Nanobody substitutions against DndE

A glutamate on a surface loop is the landmark of this site on the DNA sulfur modification protein DndE: several residues of the starting nanobody converge on it. All structures and effects on binding described here are a model's predictions, plausible guesses rather than measurements.

Target sequence: MHLNKIKLTKDASDRLKQLKARTGLTPNILSRIGFCMSLSDPAIPDPGEYPEEDREFNRYTLLGEWDALYVAMLRQRMLNDELPDDAVEVDYFRAHLNRGVIALSRQVKSIADLASLAIT

Starting nanobody: QVQLVESGGGLVQAGGSLRLSCAASGFTVSTANTAWYRQAPGKEREWVAAIYRNGGRTKYADSVKGRFTISRDNAKNTVYLQMNSLKPEDTAVYYCYVIYKGAYWGQGTQVTVSA

This is the structural model for those sequences.
């Protein structure tokens, strides 16, 4: 994956601010949790639904020491989805990131709700 | 050039059945991942089922497992969604969604399930 910066939609960016207020966790941690939730969703996300509009992450700050793990998980998901050979990894990373933040925002009202997600 | 046309929607009583069709042109359905989504009024679009290009592997949302079957007819270049044991909560506009070289959506077909 060749891109060092990843942008969210306006909607996902706003939801991330709300999640921070609800949970006290950093946007980087919340985004990592959201990304994993999106990987668990069997639907294939459409990158065209997630234009680059607002919040920008530095990839190395977003993923930290776990960068290789997140890239490997994305690649495995793309293989499991049987995507075309010309599918662009960064587009699907952005799609999963945005979709995950939105899904997390819908399920999590407080820090206690995050503990419930970890059991499943 | 990719076109998707859904059909087969309508009004049906609870417990009834419908078969939706997604007729494709501009590509061969066996080379694409196809999914059905649905959107009820005032709700977010919801994934329902998928059939994958390699070997026709299928997946279903928990809410429809055992009631709905997705299938593909390569001769007619068409993907089907057989919907059995329909419930009022299945009422929605149903959309065909395809990943081929990009993502494509059909126009939708209305399914209404009366109590």
């Amino acid at each position: 994956m060749h891109l060092n910066k990843i942008k969210l939609t306006k909607d996902a960016s706003d939801r991330l601010k709300q999640l921070k207020a609800r949970t006290g966790l950093t946007p980087n941690i919340l985004s990592r949790i959201g990304f994993c939730m999106s990987l668990s969703d069997p639907a294939i996300p459409d990158p065209g639904e997630y234009p680059e509009e607002d919040r920008e992450f530095n990839r190395y700050t977003l993923l930290g020491e776990w960068d290789a793990l997140y890239v490997a998980m994305l690649r495995q998901r793309m293989l499991n989805d049987e995507l075309p050979d010309d599918a662009v990894e960064v587009d699907y990373f952005r799609a999963h990131l945005n979709r995950g933040v939105i899904a997390l925002s819908r399920q999590v009202k407080s820090i206690a709700d995050l503990a419930s997600l970890a059991i499943t | 050039q990719v076109q998707l046309v859904e059909s087969g929607g309508g009004l049906v009583q609870a417990g009834g059945s419908l078969r939706l069709s997604c007729a494709a042109s501009g590509f061969t359905v066996s080379t694409a991942n196809t999914a059905w989504y649905r959107q009820a009024p005032g709700k977010e679009r919801e994934w329902v089922a998928a059939i994958y290009r390699n070997g026709g592997r299928t997946k279903y949302a928990d809410s429809v497992k055992g009631r709905f079957t997705i299938s593909r007819d390569n001769a007619k270049n068409t993907v089907y969604l057989q919907m059995n044991s329909l419930k009022p909560e299945d009422t929605a506009v149903y959309y065909c969604y395809v990943i081929y070289k990009g993502a494509y959506w059909g126009q939708g077909t209305q399914v209404t399930v009366s109590a």

Numbering runs sequentially along each chain, not by an antibody scheme. The glutamate is the target's E82, and the nanobody approaches it and its neighbours with N33 in CDR1 and Y52, R53, N54 and R57 in CDR2. In CDR3, I99 rests against the target's I44, L83 and P84, while Y97 and A103 touch the target's D46. From the framework, W47 covers the target's P42 and A43, and E44 forms a salt bridge with the target's R106.

Every substitution is in the nanobody. Each variant is built on and compared with the baseline, the best design up to that point.

1. Which tag fits the predicted binding of A103G: better, worse or tie? Result: Better. The alanine in CDR3 lies against the target's D46, whereas glycine makes no lasting contact. A methyl group offers little to a carboxylate, and removing it may let the loop settle more comfortably, though the contacts alone do not explain the gain. A103G enters the baseline.

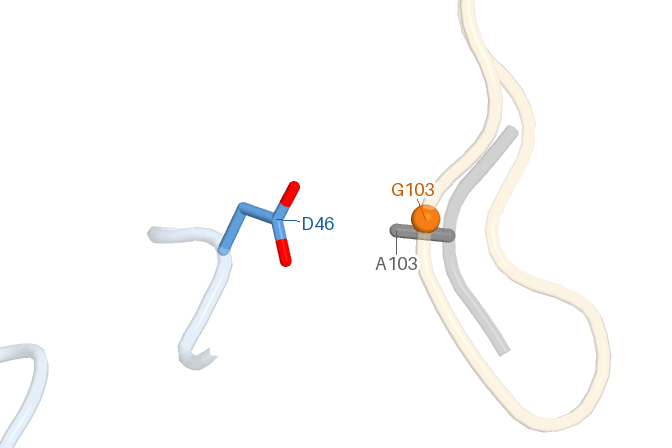
A103G beside the target's D46, with the old side chain in gray, the new one in orange and target residues in blue. Only one of the repeated predictions is pictured each time, with dashes for its possible hydrogen bonds; the discussion ignores those that don't recur across predictions.

2. How is predicted binding affected by Y52M+G103E? Result: Very negatively. The model cannot place this variant on the target with confidence. Methionine removes the CDR2 ring that lies against the target's D81 and E82, and glutamate brings a negative charge near the target's D46. Either could be responsible, and the baseline stays.

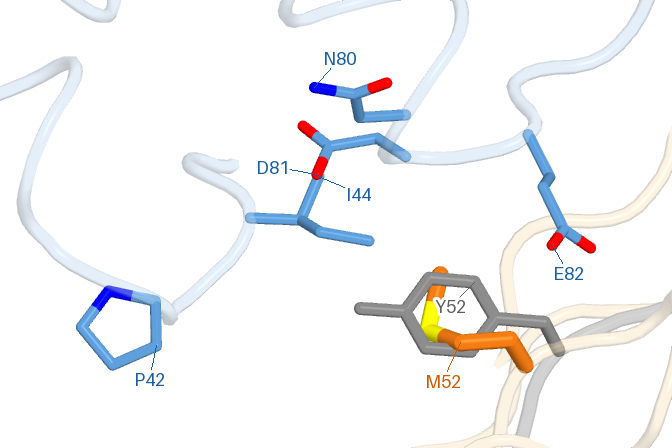
Y52M, with the target's P42, I44, N80, D81 and E82.

3. Is I99V+G103T predicted to bind more strongly or more weakly? Result: Neither; about equal. The shorter valine keeps the target's I44 but no longer reaches L83 or P84. Threonine touches the target's D46 and hydrogen bonds to it, and the nanobody's N54 and Y97 pick up hydrogen bonds to E82 and the I44 backbone, respectively. Lost packing and new polar contacts may cancel out. Neither substitution is kept.

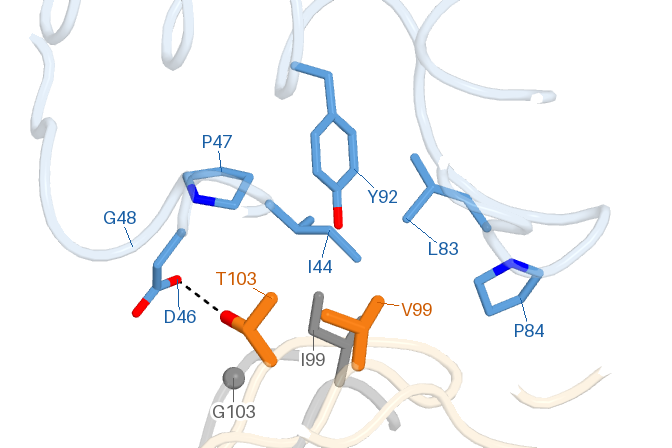
I99V+G103T, with target residues including I44, D46, L83 and P84.

4. Can N54R+I99L+G102R be regarded as beneficial for predicted engagement of the target? Result: Yes, it is beneficial. In CDR2, R54 keeps the hydrogen bond from its backbone to the target's E82 and adds a salt bridge to D85. In CDR3, L99 trades the target's L83 and P84 for D46 while retaining I44, R102 only grazes D46, and the backbone of G103 now hydrogen bonds to D46. Added positive charge plausibly suits this acidic surface, but no single substitution can take the credit. All three join the baseline.

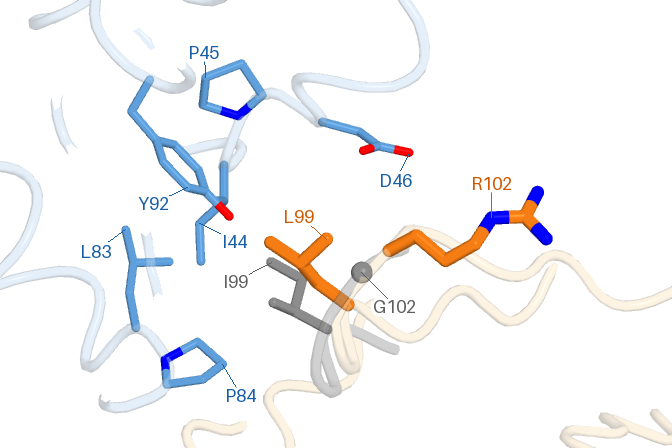
I99L+G102R, with target residues including I44, D46, L83 and P84.

5. After G103V, is the nanobody expected to bind more or less avidly? Result: Less avidly, it seems. Valine presses against the target's D46, and the backbone hydrogen bond that glycine makes there disappears. A branched, nonpolar side chain probably disturbs the local geometry and, unlike threonine, has no hydroxyl to offer in return. Glycine stays.

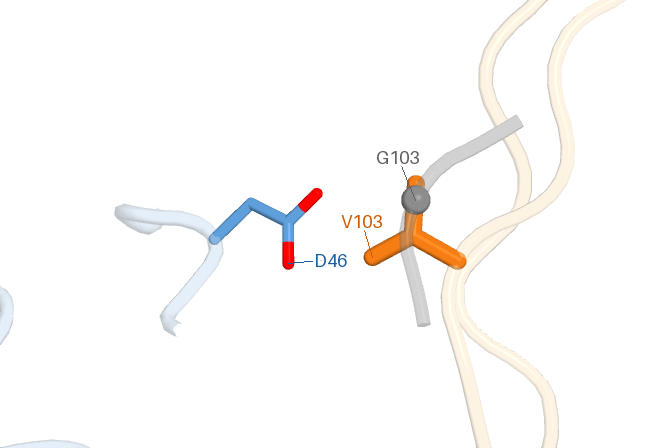
G103V beside the target's D46.

6. Which tag does the model give Y52R: better, worse or tie? Result: Worse, by a wide margin. Arginine still touches the target's D81 and E82, reaches I44 and even forms a salt bridge with D81. Meanwhile the nanobody's R54 loses its bridge to the target's D85. The shape of the tyrosine ring seems to matter more here than a complementary charge, and Y52 remains.

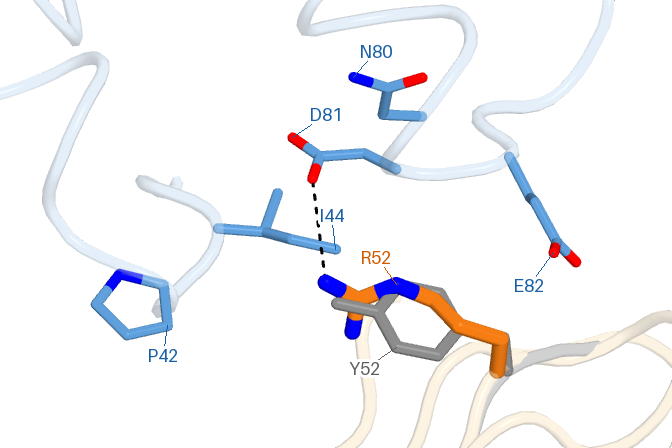
Y52R, with the target's P42, I44, N80, D81 and E82.

7. How does R57K+G103E affect predicted binding? Result: Very negatively. No reliable complex emerges. In the baseline, R57 of CDR2 hydrogen bonds to the target's N80 backbone and pairs with E82, a double task that lysine's single amino group may handle poorly. Glutamate again sits where the target's D46 could repel it. Both variants carrying G103E fare badly, which casts suspicion on it without isolating it. The baseline is unchanged.

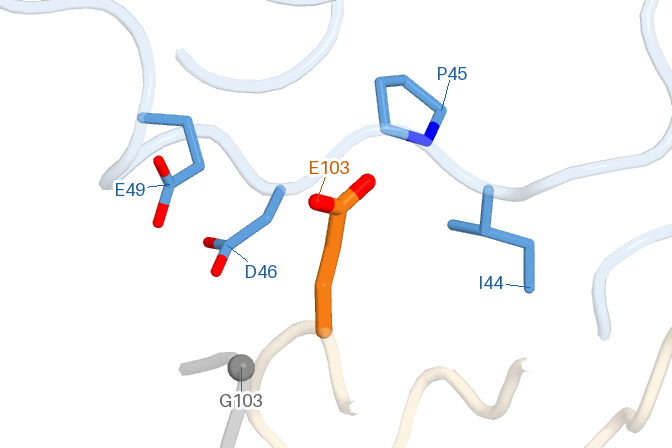
G103E, with the target's I44, P45, D46 and E49.

8. Which word suits the predicted binding of T31S+L99I+G103A: stronger or weaker? Result: Weaker, and greatly so. Position 31 in CDR1 has no stable contact as either residue, and the other two substitutions restore starting residues. I99 regains the target's L83 and P84 but leaves D46, while A103 touches D46 without the backbone hydrogen bond. New framework contacts, from Y37 to the target's I44 backbone and from R45 to E49, do not compensate. Undoing the CDR3 arrangement is a plausible cause, although T31S cannot be excluded. None is kept.

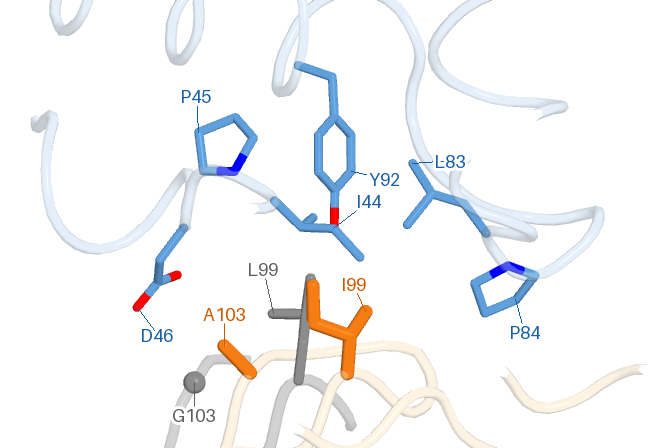
L99I+G103A, with target residues including I44, D46, L83 and P84.

9. Can Y52W+R53K+L99V be considered beneficial for modelled engagement? Result: No, it is severely detrimental. The model finds no dependable placement. Tryptophan is bulkier than the tyrosine lying against the target's D81 and E82, lysine may miss the hydrogen bonds R53 makes to the backbone of E82 and L83, and valine shortens the reach toward I44 and D46. The blame cannot be divided among them, and the baseline holds.

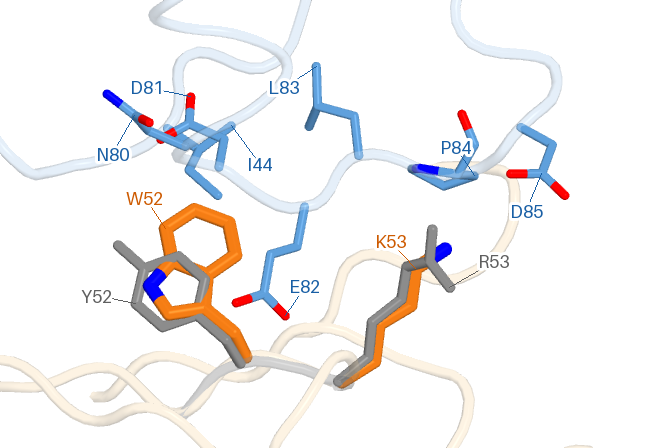
Y52W+R53K, laid onto the earlier design's pose, with target residues including D81, E82 and L83.

10. After G55T, does the modelled nanobody bind more or less avidly? Result: More avidly, it seems. This CDR2 glycine has no persistent contact with the target. Threonine nestles against the target's E82 and hydrogen bonds to it through both backbone and side chain. A hydroxyl is a natural partner for a carboxylate, so the gain likely comes from putting an idle position to use. G55T is carried forward.

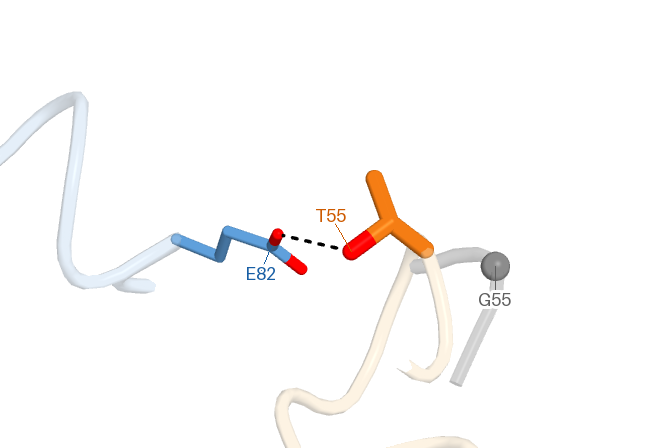
G55T beside the target's E82.

11. Is the predicted binding of R57Y tagged better, worse or tie? Result: Worse. Arginine's hydrogen bond to the target's N80 backbone and its salt bridge with E82 both vanish, and tyrosine finds no steady partner. The nanobody's Y52 also slips off the target's D81. The position appears to need a long, positively charged hydrogen bond donor, so R57 stays.

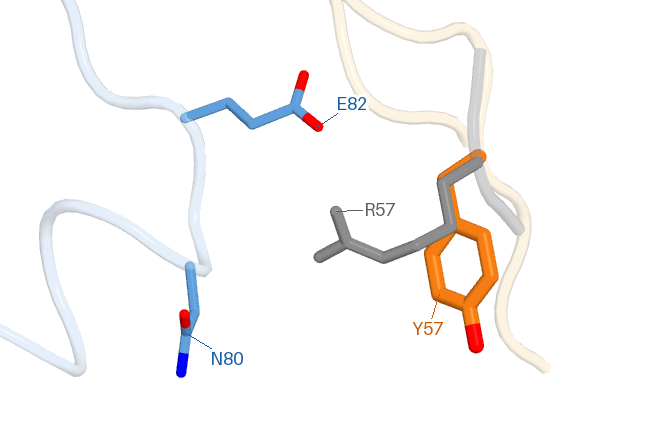
R57Y, with the target's N80 and E82.

12. How is modelled binding affected by N33R? Result: Very negatively. The prediction no longer settles on a trustworthy complex. The compact asparagine in CDR1 touches the target's I44 and hydrogen bonds to the D81 backbone, so it sits between the two target loops. Arginine is probably too long for that space, whatever its attraction to nearby acids. N33 is retained.

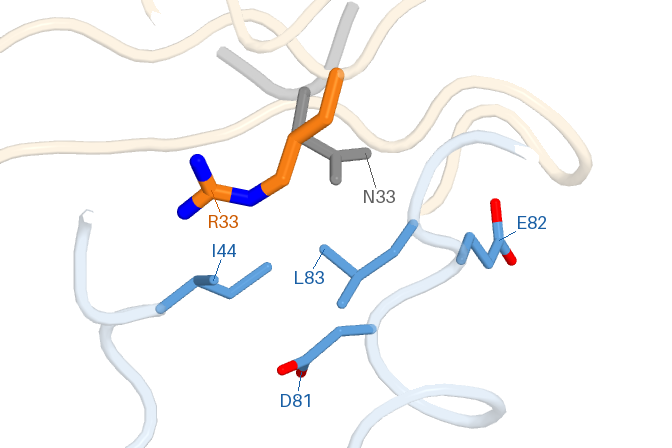
N33R, with the target's I44, D81, E82 and L83.

13. Is the predicted binding of L99F stronger or weaker? Result: Weaker. In the current baseline leucine leans on the target's I44, while phenylalanine spreads across I44, D46, P47, L83 and Y92. Touching more of the target is no guarantee of a better fit. The rigid ring may crowd the site, but the contacts do not reveal the cause. Leucine stays.

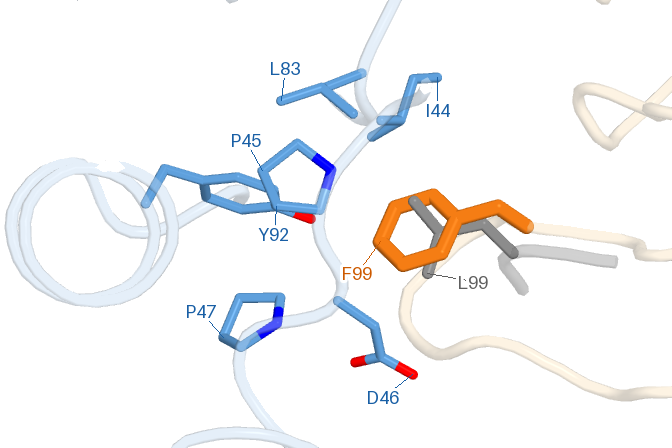
L99F, with target residues including I44, D46, P47, L83 and Y92.

14. Can Y52N be regarded as beneficial for computed engagement of the target? Result: No, it is strongly detrimental. The model loses confidence in where the nanobody sits. Asparagine is short and polar, and presumably cannot replace the flat surface that tyrosine lays against the target's D81 and E82. Together with Y52R, this points to a specific need for tyrosine's size and shape. The baseline keeps Y52.

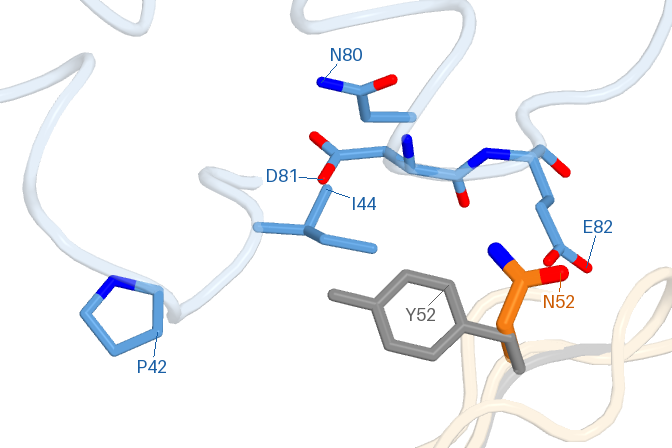
Y52N, laid onto the earlier design's pose, with the target's P42, I44, N80, D81 and E82.

15. After T55Y+Y97H, is binding predicted to be more or less avid? Result: More avid, it seems. Y55 gives up threonine's hydrogen bonds and merely brushes the target's E82. In CDR3, Y97 has only a glancing contact with the target's D46, whereas histidine sits against it and forms a hydrogen bond. The nanobody's L99 also regains D46, and framework W105 hydrogen bonds to the target's E49. Gains around D46 may outweigh the loss at E82, but neither substitution is tested alone. Both enter the baseline.

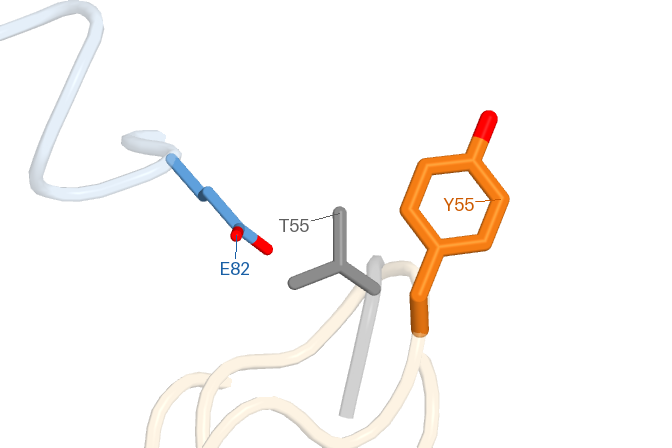
T55Y beside the target's E82.

16. Which tag suits the computed binding of R53K: better, worse or tie? Result: Worse. Lysine still lies against the target's E82 but loses arginine's hydrogen bonds to the backbone of E82 and L83. Since the charge is unchanged, the likely difference is the guanidinium group, whose spread of donors can reach neighbouring carbonyls together. R53 stays.

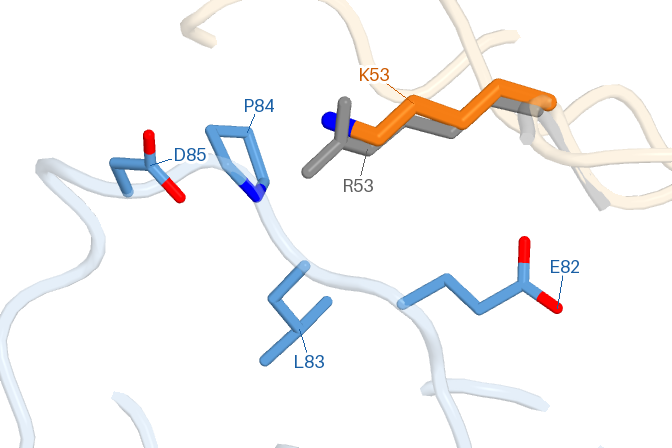
R53K, with the target's E82, L83, P84 and D85.

The best design overall is variant 15, which differs from the start by N54R+G55Y+Y97H+I99L+G102R+A103G. Its interface is modelled with confidence, and it is predicted to bind far better than the starting nanobody.

Final nanobody: QVQLVESGGGLVQAGGSLRLSCAASGFTVSTANTAWYRQAPGKEREWVAAIYRRYGRTKYADSVKGRFTISRDNAKNTVYLQMNSLKPEDTAVYYCHVLYKRGYWGQGTQVTVSA

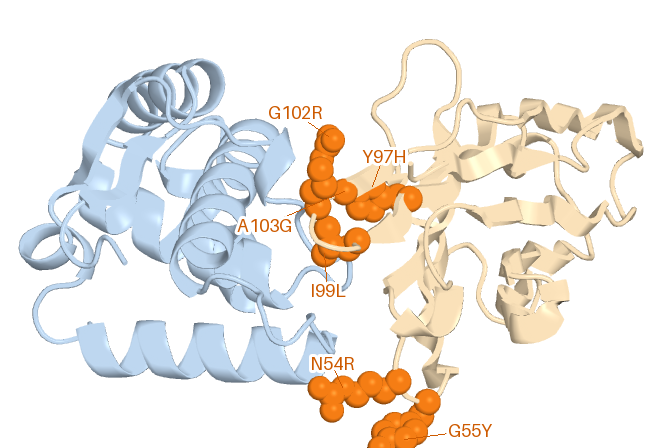
The whole final complex, with the target in pale blue, the nanobody in pale orange and side chains that differ from the start as orange spheres.

What, then, does this target want from a binder? Along the target's loop from N80 to D85, the predictions favor tyrosine at nanobody position 52 for packing, a compact asparagine at 33, and arginines at 53 and 57 that donate hydrogen bonds to the target's backbone, with R57 also pairing with E82. R54 adds a salt bridge to the target's D85, though it is tested only in combination. Position 55 has room for a side chain: threonine helps on its own, and tyrosine is carried in the best design.

Around the target's I44 and D46, the predictions favor a medium aliphatic residue such as leucine at nanobody position 99, glycine at 103 and, less certainly, histidine at 97. The framework completes the interface, with W47 on the target's P42 and A43, E44 paired with R106, and R45 and W105 engaging E49. These positions are never varied.

The predictions argue against replacing the nanobody's Y52, R53 or R57, putting phenylalanine at 99, or placing valine and probably glutamate at 103. They also discourage adding arginine merely because the target is acidic: at positions 33 and 52, fit appears to count for more than charge.